The target was ribonuclease H from Porphyromonas gulae, an enzyme that cuts the RNA strand of RNA–DNA hybrids. The site was an exposed β-strand and the helices beside it, and the binder was a nanobody, numbered sequentially here and not by an antibody scheme. All structures and outcomes below were predicted by a model; none was measured.

Target sequence: MYIAFTDGSATTKGRKTGGAAYIILDKNKKVLYENSKGFVGTTNNRMEMLAIISAVAWIPKGNTIRVYTDSRYCIQMFTAETISKEAKNQDLIKLFHKVVRHKRIQFVWVKGHNGDKWNERADRLATTAHAKISRI

Starting nanobody: QVQLVESGGGLVQVGGSLRLSCVVSGSVPNIYSRGWYRQAPGKRREMVADITRRGIIIYAGSVKGRFTISRDNAKKTSYLQMNNVKPEDTGVYYCRLVSELEYWGQGTQVTVSS

Predicted starting complex, target first:
Amino acid sequence: MYIAFTDGSATTKGRKTGGAAYIILDKNKKVLYENSKGFVGTTNNRMEMLAIISAVAWIPKGNTIRVYTDSRYCIQMFTAETISKEAKNQDLIKLFHKVVRHKRIQFVWVKGHNGDKWNERADRLATTAHAKISRI
Amino acid sequence: QVQLVESGGGLVQVGGSLRLSCVVSGSVPNIYSRGWYRQAPGKRREMVADITRRGIIIYAGSVKGRFTISRDNAKKTSYLQMNNVKPEDTGVYYCRLVSELEYWGQGTQVTVSS
């Protein structure tokens, strides 16, 4: 069992910069890996989707990952039986289903800014990556 | 006729365990998901756990690894394993089945006592 905390954000103005981050833990809550990256030309929903996709991609096939997210949008889009042809972010939905092959996914929906130390750490990683790309 | 019947509710001590079962009678084609919801007195019904046709599981944050949803398609049954229960877990638990229509059970009372 792997555990992931993810976060993503973006601005709606200027270059539309954003950041995405994920933290991977083992079942005993030891940090195995963490990463973040800044982006331009993006949206909040895309950053949250990419954070989840990256966490799922990191784990080996045949394993289970439990993903903590405050994004009901991501949960809805990644778990929907069918997707409208007018739906946005279809490229990332397709990528999610590719990286999830031969893996087991559990989502845990959490409220944003809930005081959980792992959620706060993921937020700081995403915010730091966002700030770095904003200066470039 | 399609009916969902919950069982396994009752009184449980804080820190204890309880297993809820939900059996489908009748035939329902194209099941998209099976889930569990709960309602405490004076509160809205809230999602506890859901499992999609593809096997993706969704949990409410309030049950934080204490509850486990599972299913047995051969027995037409879904399960909610409740471990380390807390007073805030008290309420009526409803199973839900989503296809082209949405189906609900009548509910089973879970009461957590100290």
């Amino acid at each position: 069992m792997y555990i992931a905390f993810t976060d993503g954000s973006a601005t709606t103005k200027g270059r539309k910069t954003g950041g995405a981050a994920y933290i991977i833990l083992d079942k005993n809550k030891k940090v195995l890996y963490e990463n973040s990256k800044g982006f331009v030309g993006t949206t909040n929903n895309r950053m949250e989707m990419l954070a989840i996709i990256s966490a799922v991609a990191w784990i080996p096939k045949g394993n289970t990952i439990r993903v903590y997210t405050d994004s009901r949008y991501c949960i809805q889009m990644f778990t929907a039986e069918t997707i409208s042809k007018e739906a946005k972010n279809q490229d990332l939905i397709k990528l999610f289903h590719k990286v999830v092959r031969h893996k087991r996914i559990q989502f845990v929906w959490v409220k944003g800014h809930n005081g959980d130390k792992w959620n706060e750490r993921a937020d700081r990683l995403a915010t730091t990556a966002h700030a770095k790309i904003s200066r470039i | 006729q399609v009916q969902l019947v919950e069982s396994g509710g009752g009184l449980v001590q804080v820190g204890g365990s309880l297993r809820l079962s939900c059996v489908v009678s009748g035939s329902v084609p194209n099941i998209y998901s099976r889930g569990w919801y709960r309602q405490a007195p004076g509160k809205r019904r809230e999602m506890v756990a859901d499992i999609t046709r593809r096997g993706i599981i969704i949990y409410a944050g309030s049950v934080k690894g204490r509850f486990t949803i599972s299913r047995d398609n051969a027995k037409k049954t879904s399960y909610l394993q409740m471990n380390n229960v807390k007073p805030e877990d008290t309420g009526v638990y409803y199973c839900r089945l989503v296809s082209e229509l949405e189906y609900w059970g009548q509910g089973t009372q879970v009461t957590v006592s100290s």

At the start, binder residues I57, Y59 and G61 formed backbone hydrogen bonds with the target strand at I105, F107 and W109. Binder I56 lay against target F96 and F107, and I58 against I75 and T79. Binder R53 and K64 formed salt bridges with target E81 and D116, respectively. Each design was built from the working design, meaning the best so far, and compared with it.

The first design was R53K+G55F, both in CDR2. R53 had paired with target E81, while G55 only grazed target I105. The combination was predicted to be deleterious. Lysine kept the salt bridge and phenylalanine still hardly reached I105, so the contacts did not explain the loss.

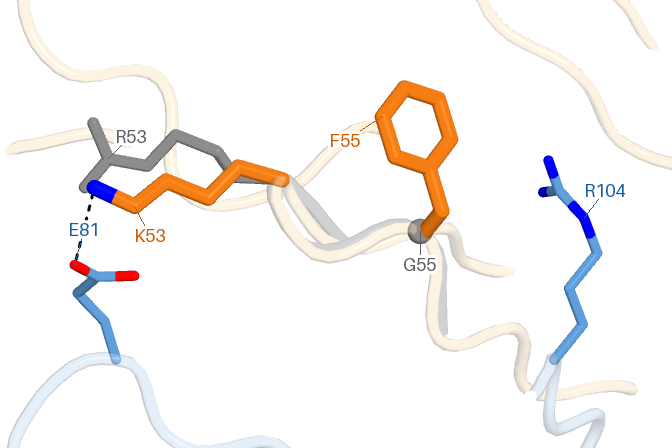
R53K+G55F near target E81 and R104, with old side chains in gray, new ones in orange and target residues in blue. Throughout, dashed lines are the polar contacts of just the one model drawn; the text counts only contacts that most of the models share.

Next came T52S+R54I+I57V in CDR2. T52 had rested on target T79, R54 had hydrogen-bonded to H97, and I57 had paired with the strand while touching Q106. This was predicted to be strongly deleterious. No reliable binding pose emerged, perhaps because trimming two side chains and removing a hydrogen-bond donor cost too much together.

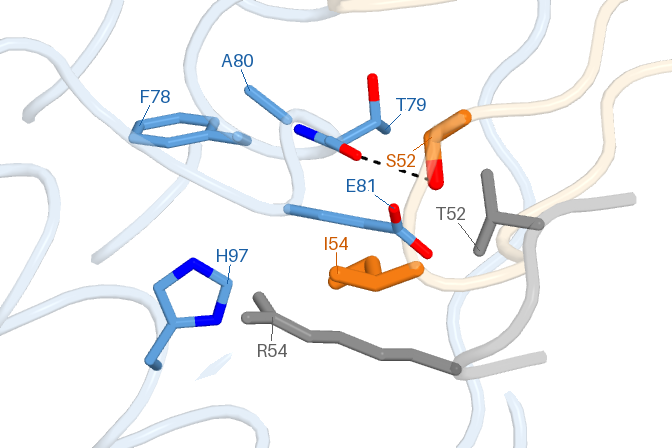
R54I and T52S with target F78, T79, A80, E81 and H97.

T52R+G55E+I58W changed the glycine and the two residues lying on target T79, of which I58 also touched I75. The prediction was strongly deleterious, and the model could not place the nanobody with confidence. Arginine and tryptophan together may have crowded the helix.

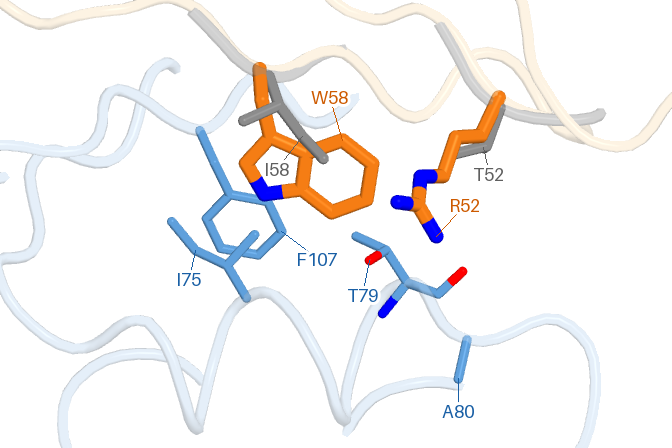
I58W and T52R laid onto the earlier pose, with target I75, T79, A80 and F107.

R53Y+R54H+Y59W replaced the partners of target E81 and H97, plus a strand-pairing tyrosine that leaned on V108. It was predicted to be highly deleterious and gave no dependable pose. Tyrosine could not have kept the salt bridge, though that was only one possible cause.

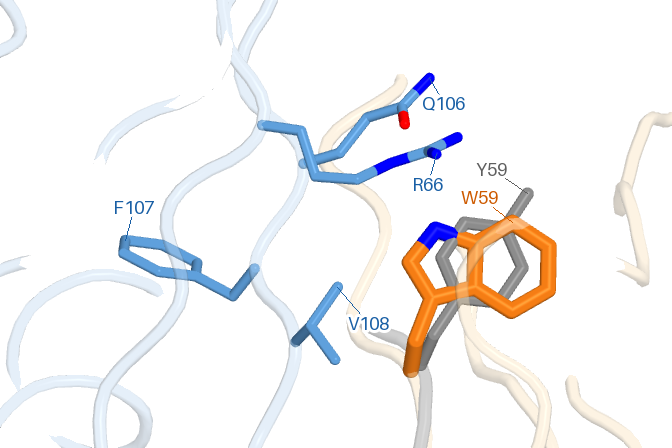
Y59W laid onto the earlier pose, with target R66, Q106, F107 and V108.

In T52Q+R54H+I58S, the old residues had touched target T79, H97 and the I75/T79 patch, respectively. A large deleterious effect was predicted, with the binding mode unresolved. A small, polar serine would probably have covered that patch poorly.

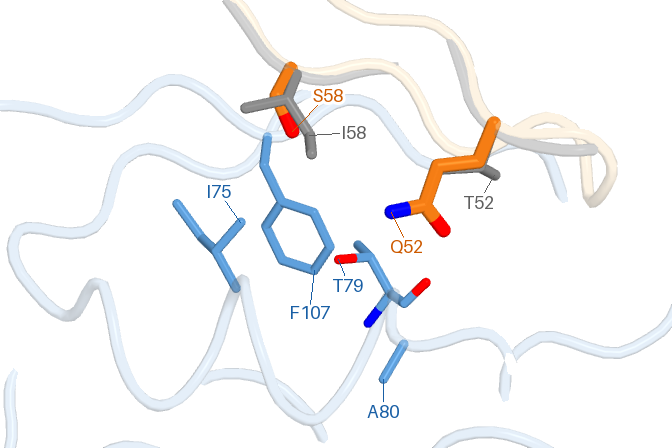
I58S and T52Q laid onto the earlier pose, with target I75, T79, A80 and F107.

R54W+I57F+I58H put rings in place of the arginine at target H97, the isoleucine at Q106 and the isoleucine at I75 and T79. The set was predicted to be strongly deleterious. Without a trustworthy pose, crowding near the paired strands was only a guess.

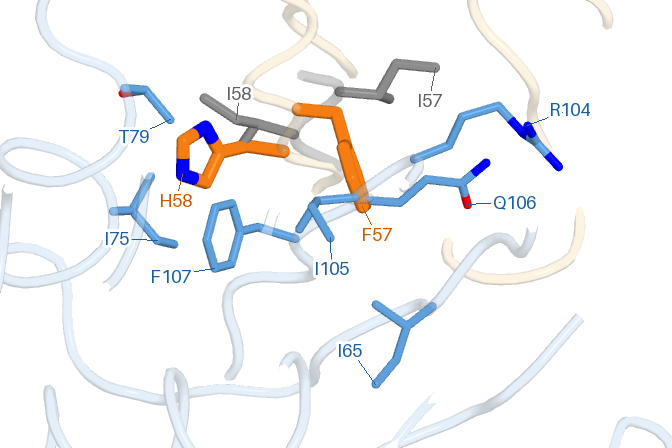
I57F and I58H laid onto the earlier pose, with target I65, I75, T79 and R104 through F107.

Y32R+I57Q combined a CDR1 mutation, where tyrosine had lain against target E81, with one at the isoleucine beside Q106. It was predicted to be beneficial and became the working design. R32 still touched E81, without a salt bridge. Q57 kept the backbone bond to F107 and added a hydrogen bond to Q106. Glutamine's amide could both donate and accept hydrogen bonds, making it a plausible match for that polar neighbor, although the two mutations were not separated.

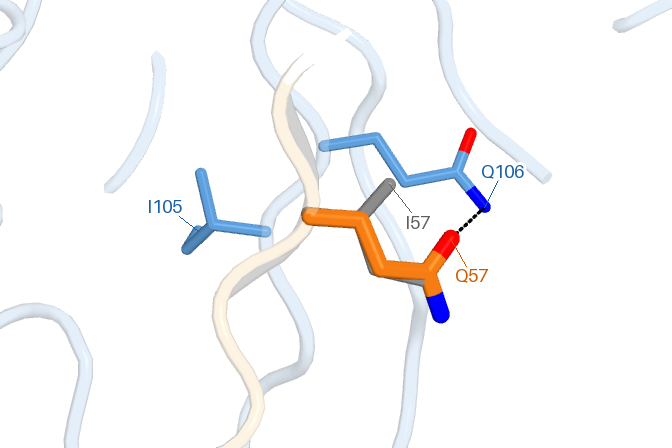
I57Q with target I105 and Q106.

R54Y+I58N+Y59Q followed. R54 had bonded to target H97, I58 had covered I75 and T79, and Y59 had by then been leaning on Q106 while pairing with the strand. The result was predicted to be severely deleterious. No convincing pose remained, possibly because polar amides had replaced two adjacent packing residues.

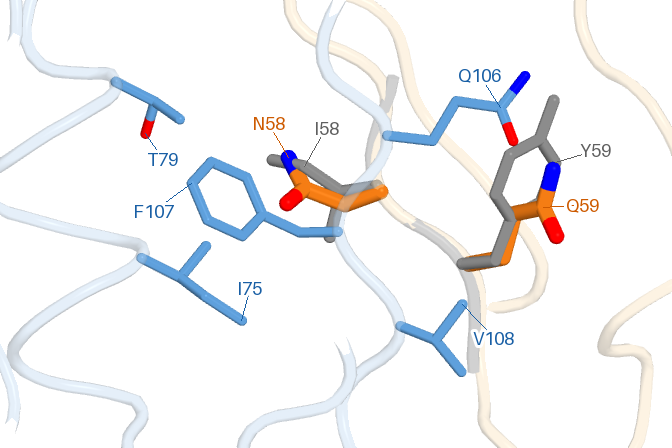
I58N and Y59Q laid onto the earlier pose, with target I75, T79, Q106, F107 and V108.

T52K+R54S+Y59F altered a threonine that now only brushed target T79, the arginine bonded to H97, and the tyrosine on Q106. These mutations were predicted to be beneficial and were carried forward. K52 settled against T79, F59 retained tyrosine's contacts, and S54 made no lasting contact. Binder I56 shifted from target T79 onto F96 and I105. Better hydrophobic packing may have driven the gain, and neither the H97 bond nor the tyrosine hydroxyl was essential here.

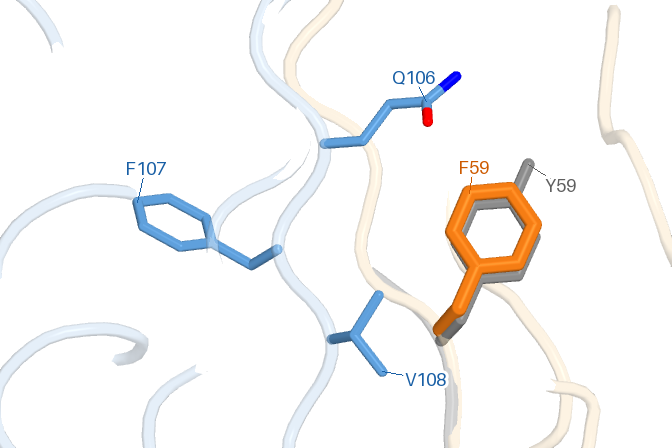
Y59F with target Q106, F107 and V108.

K52T+Q57I+F59Y restored three starting residues, replacing the lysine on target T79 and the glutamine and phenylalanine on Q106. The reversal was predicted to be deleterious. Backbone pairing survived, but T52 scarcely reached T79, the Q106 hydrogen bond vanished, Y59 moved toward V108, and binder I56 left F96. Side-chain fit apparently mattered beyond strand pairing alone.

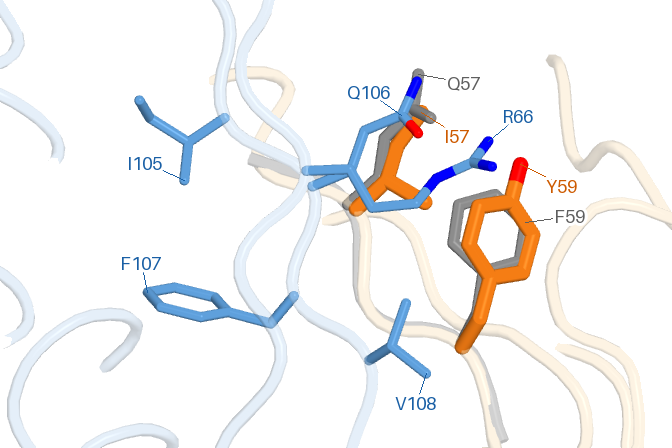
F59Y and Q57I with target R66 and I105 through V108.

K52G+G55D changed the lysine on target T79 and the glycine skimming I105. The model predicted a strongly deleterious effect. G52 had no stable contact, D55 gained nothing, and binder I56 lost I105. Either the missing side chain or the loss of glycine's backbone freedom at 55 could have unsettled the loop.

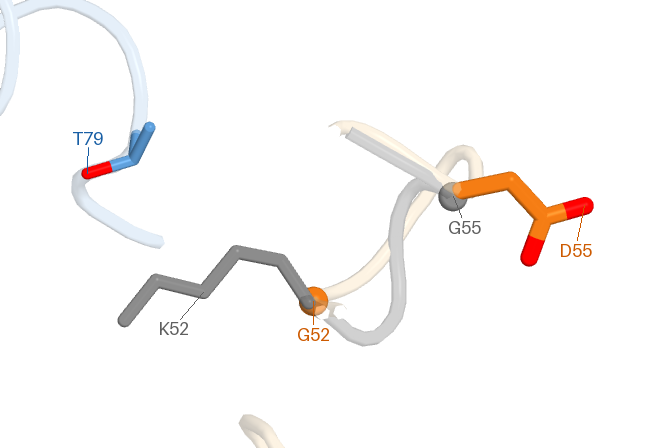
K52G+G55D with target T79.

R32H+I56Y+F59T replaced the arginine by target E81, the isoleucine among F96, I105 and F107, and the phenylalanine on Q106. It was predicted to be highly deleterious, leaving the pose uncertain. Tyrosine may have been too large for the hydrophobic cluster, while threonine offered less surface along the strand.

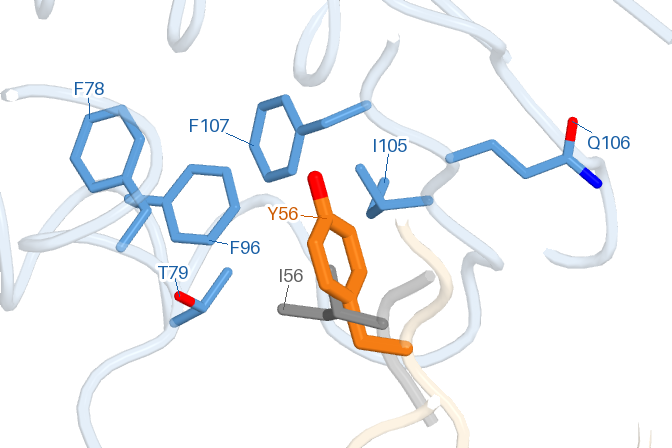
I56Y laid onto the earlier pose, with target F78, T79, F96, I105, Q106 and F107.

K52Y+I58M involved the two residues on target T79, with I58 also covering I75. This pair was predicted to be deleterious. Y52 still met T79, but M58 traded T79 for F107 while keeping I75. Flexible methionine may have fitted the helix less well than branched isoleucine.

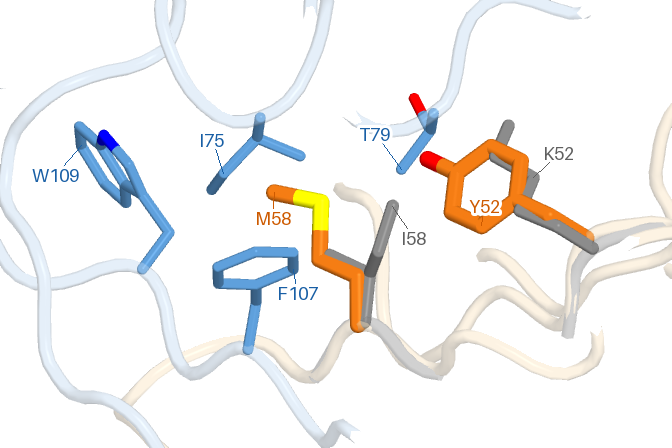
I58M and K52Y with target I75, T79, F107 and W109.

R53V+G55P+I58V changed the salt-bridge partner of target E81, the glycine near I105 and the isoleucine on I75 and T79. The predicted effect was strongly deleterious. The salt bridge disappeared, V58 reached only I75, and binder I56 lost I105. P55 merely skimmed target K103 through I105, and its rigid ring may have distorted the loop.

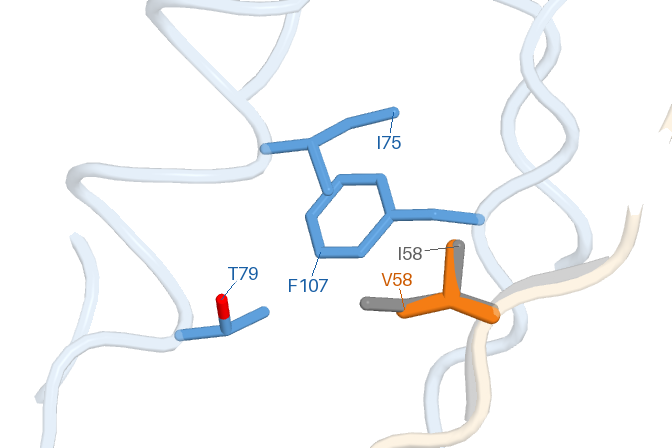
I58V with target I75, T79 and F107.

R32N+I58L swapped the arginine against target E81 and the isoleucine spanning I75 and T79. It was predicted to be strongly deleterious. N32 still touched E81, whereas leucine, like methionine, contacted I75 and F107 but not T79. That suggested shape mattered at 58 as well as hydrophobicity, though R32N could have contributed.

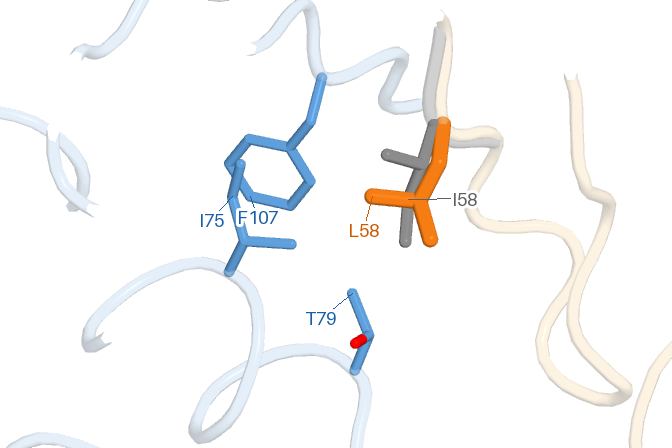
I58L with target I75, T79 and F107.

P29R+R32Y+E100R came next. Only R32 had been steadily touching the target, at E81; P29 in CDR1 and E100 in CDR3 had not. The trio was predicted to be beneficial and became the working design. Y32 rested on E81 again, and neither new arginine made a persistent contact, so the interface offered no clear explanation. Arginine at 32 was evidently not required.

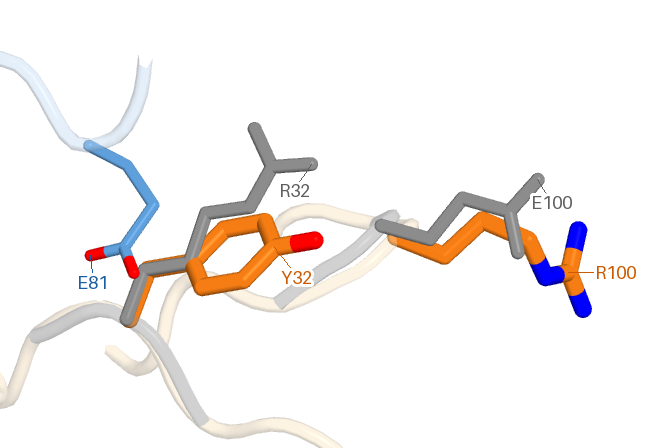
R32Y and E100R with target E81.

R34M+Q57I+F59Y changed a CDR1 arginine with no regular target contact and the two strand-pairing residues on target Q106. This was predicted to be deleterious. M34 stayed out of contact and the backbone bonds held, but the hydrogen bond to Q106 and the packing of residue 59 against it were lost. Both designs containing Q57I+F59Y thus fell back, consistent with Q106 being a useful partner.

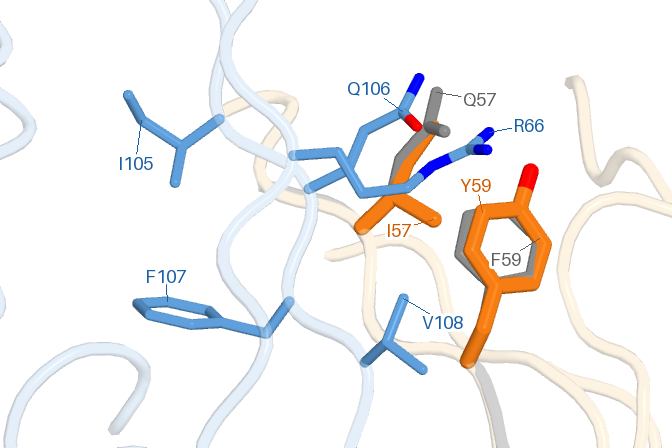
F59Y and Q57I with target R66 and I105 through V108.

The best design overall carried P29R+T52K+R54S+I57Q+Y59F+E100R. It was predicted to be a large improvement on the start, with a confidently modelled interface.

Final nanobody: QVQLVESGGGLVQVGGSLRLSCVVSGSVRNIYSRGWYRQAPGKRREMVADIKRSGIQIFAGSVKGRFTISRDNAKKTSYLQMNNVKPEDTGVYYCRLVSRLEYWGQGTQVTVSS

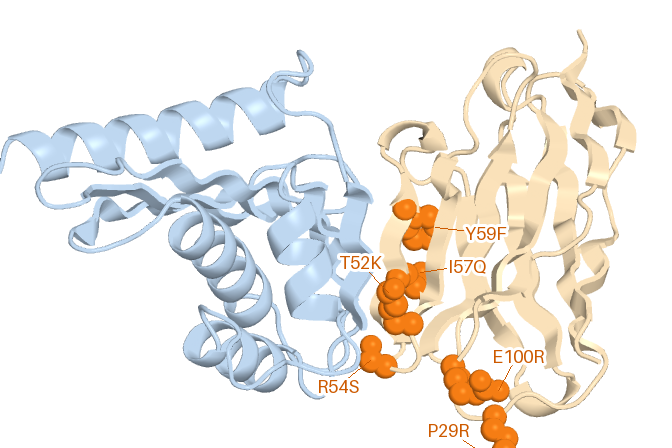
The final complex, with the target in pale blue, the binder in pale orange and side chains differing from the start as orange spheres.

For this target, the predictions favored a binder that paired its backbone with target I105, F107 and W109 through positions 57, 59 and 61. Along that strand, they favored glutamine at 57 to hydrogen-bond with Q106 and phenylalanine at 59 to lie against it. Isoleucine at 56 suited the F96/I105/F107 cluster, and isoleucine at 58 spanned I75 and T79. Lysine at 52 reached T79, while arginine at 53 and tyrosine at 32 engaged E81. Position 54 needed no contact with H97.

The changes to avoid were replacing I58, even conservatively, replacing G55, enlarging I56, and removing the side chain at 52, the charge at 53 or the ring at 59. Every mutation was tested alongside others, so these preferences remained inferences from predicted combinations.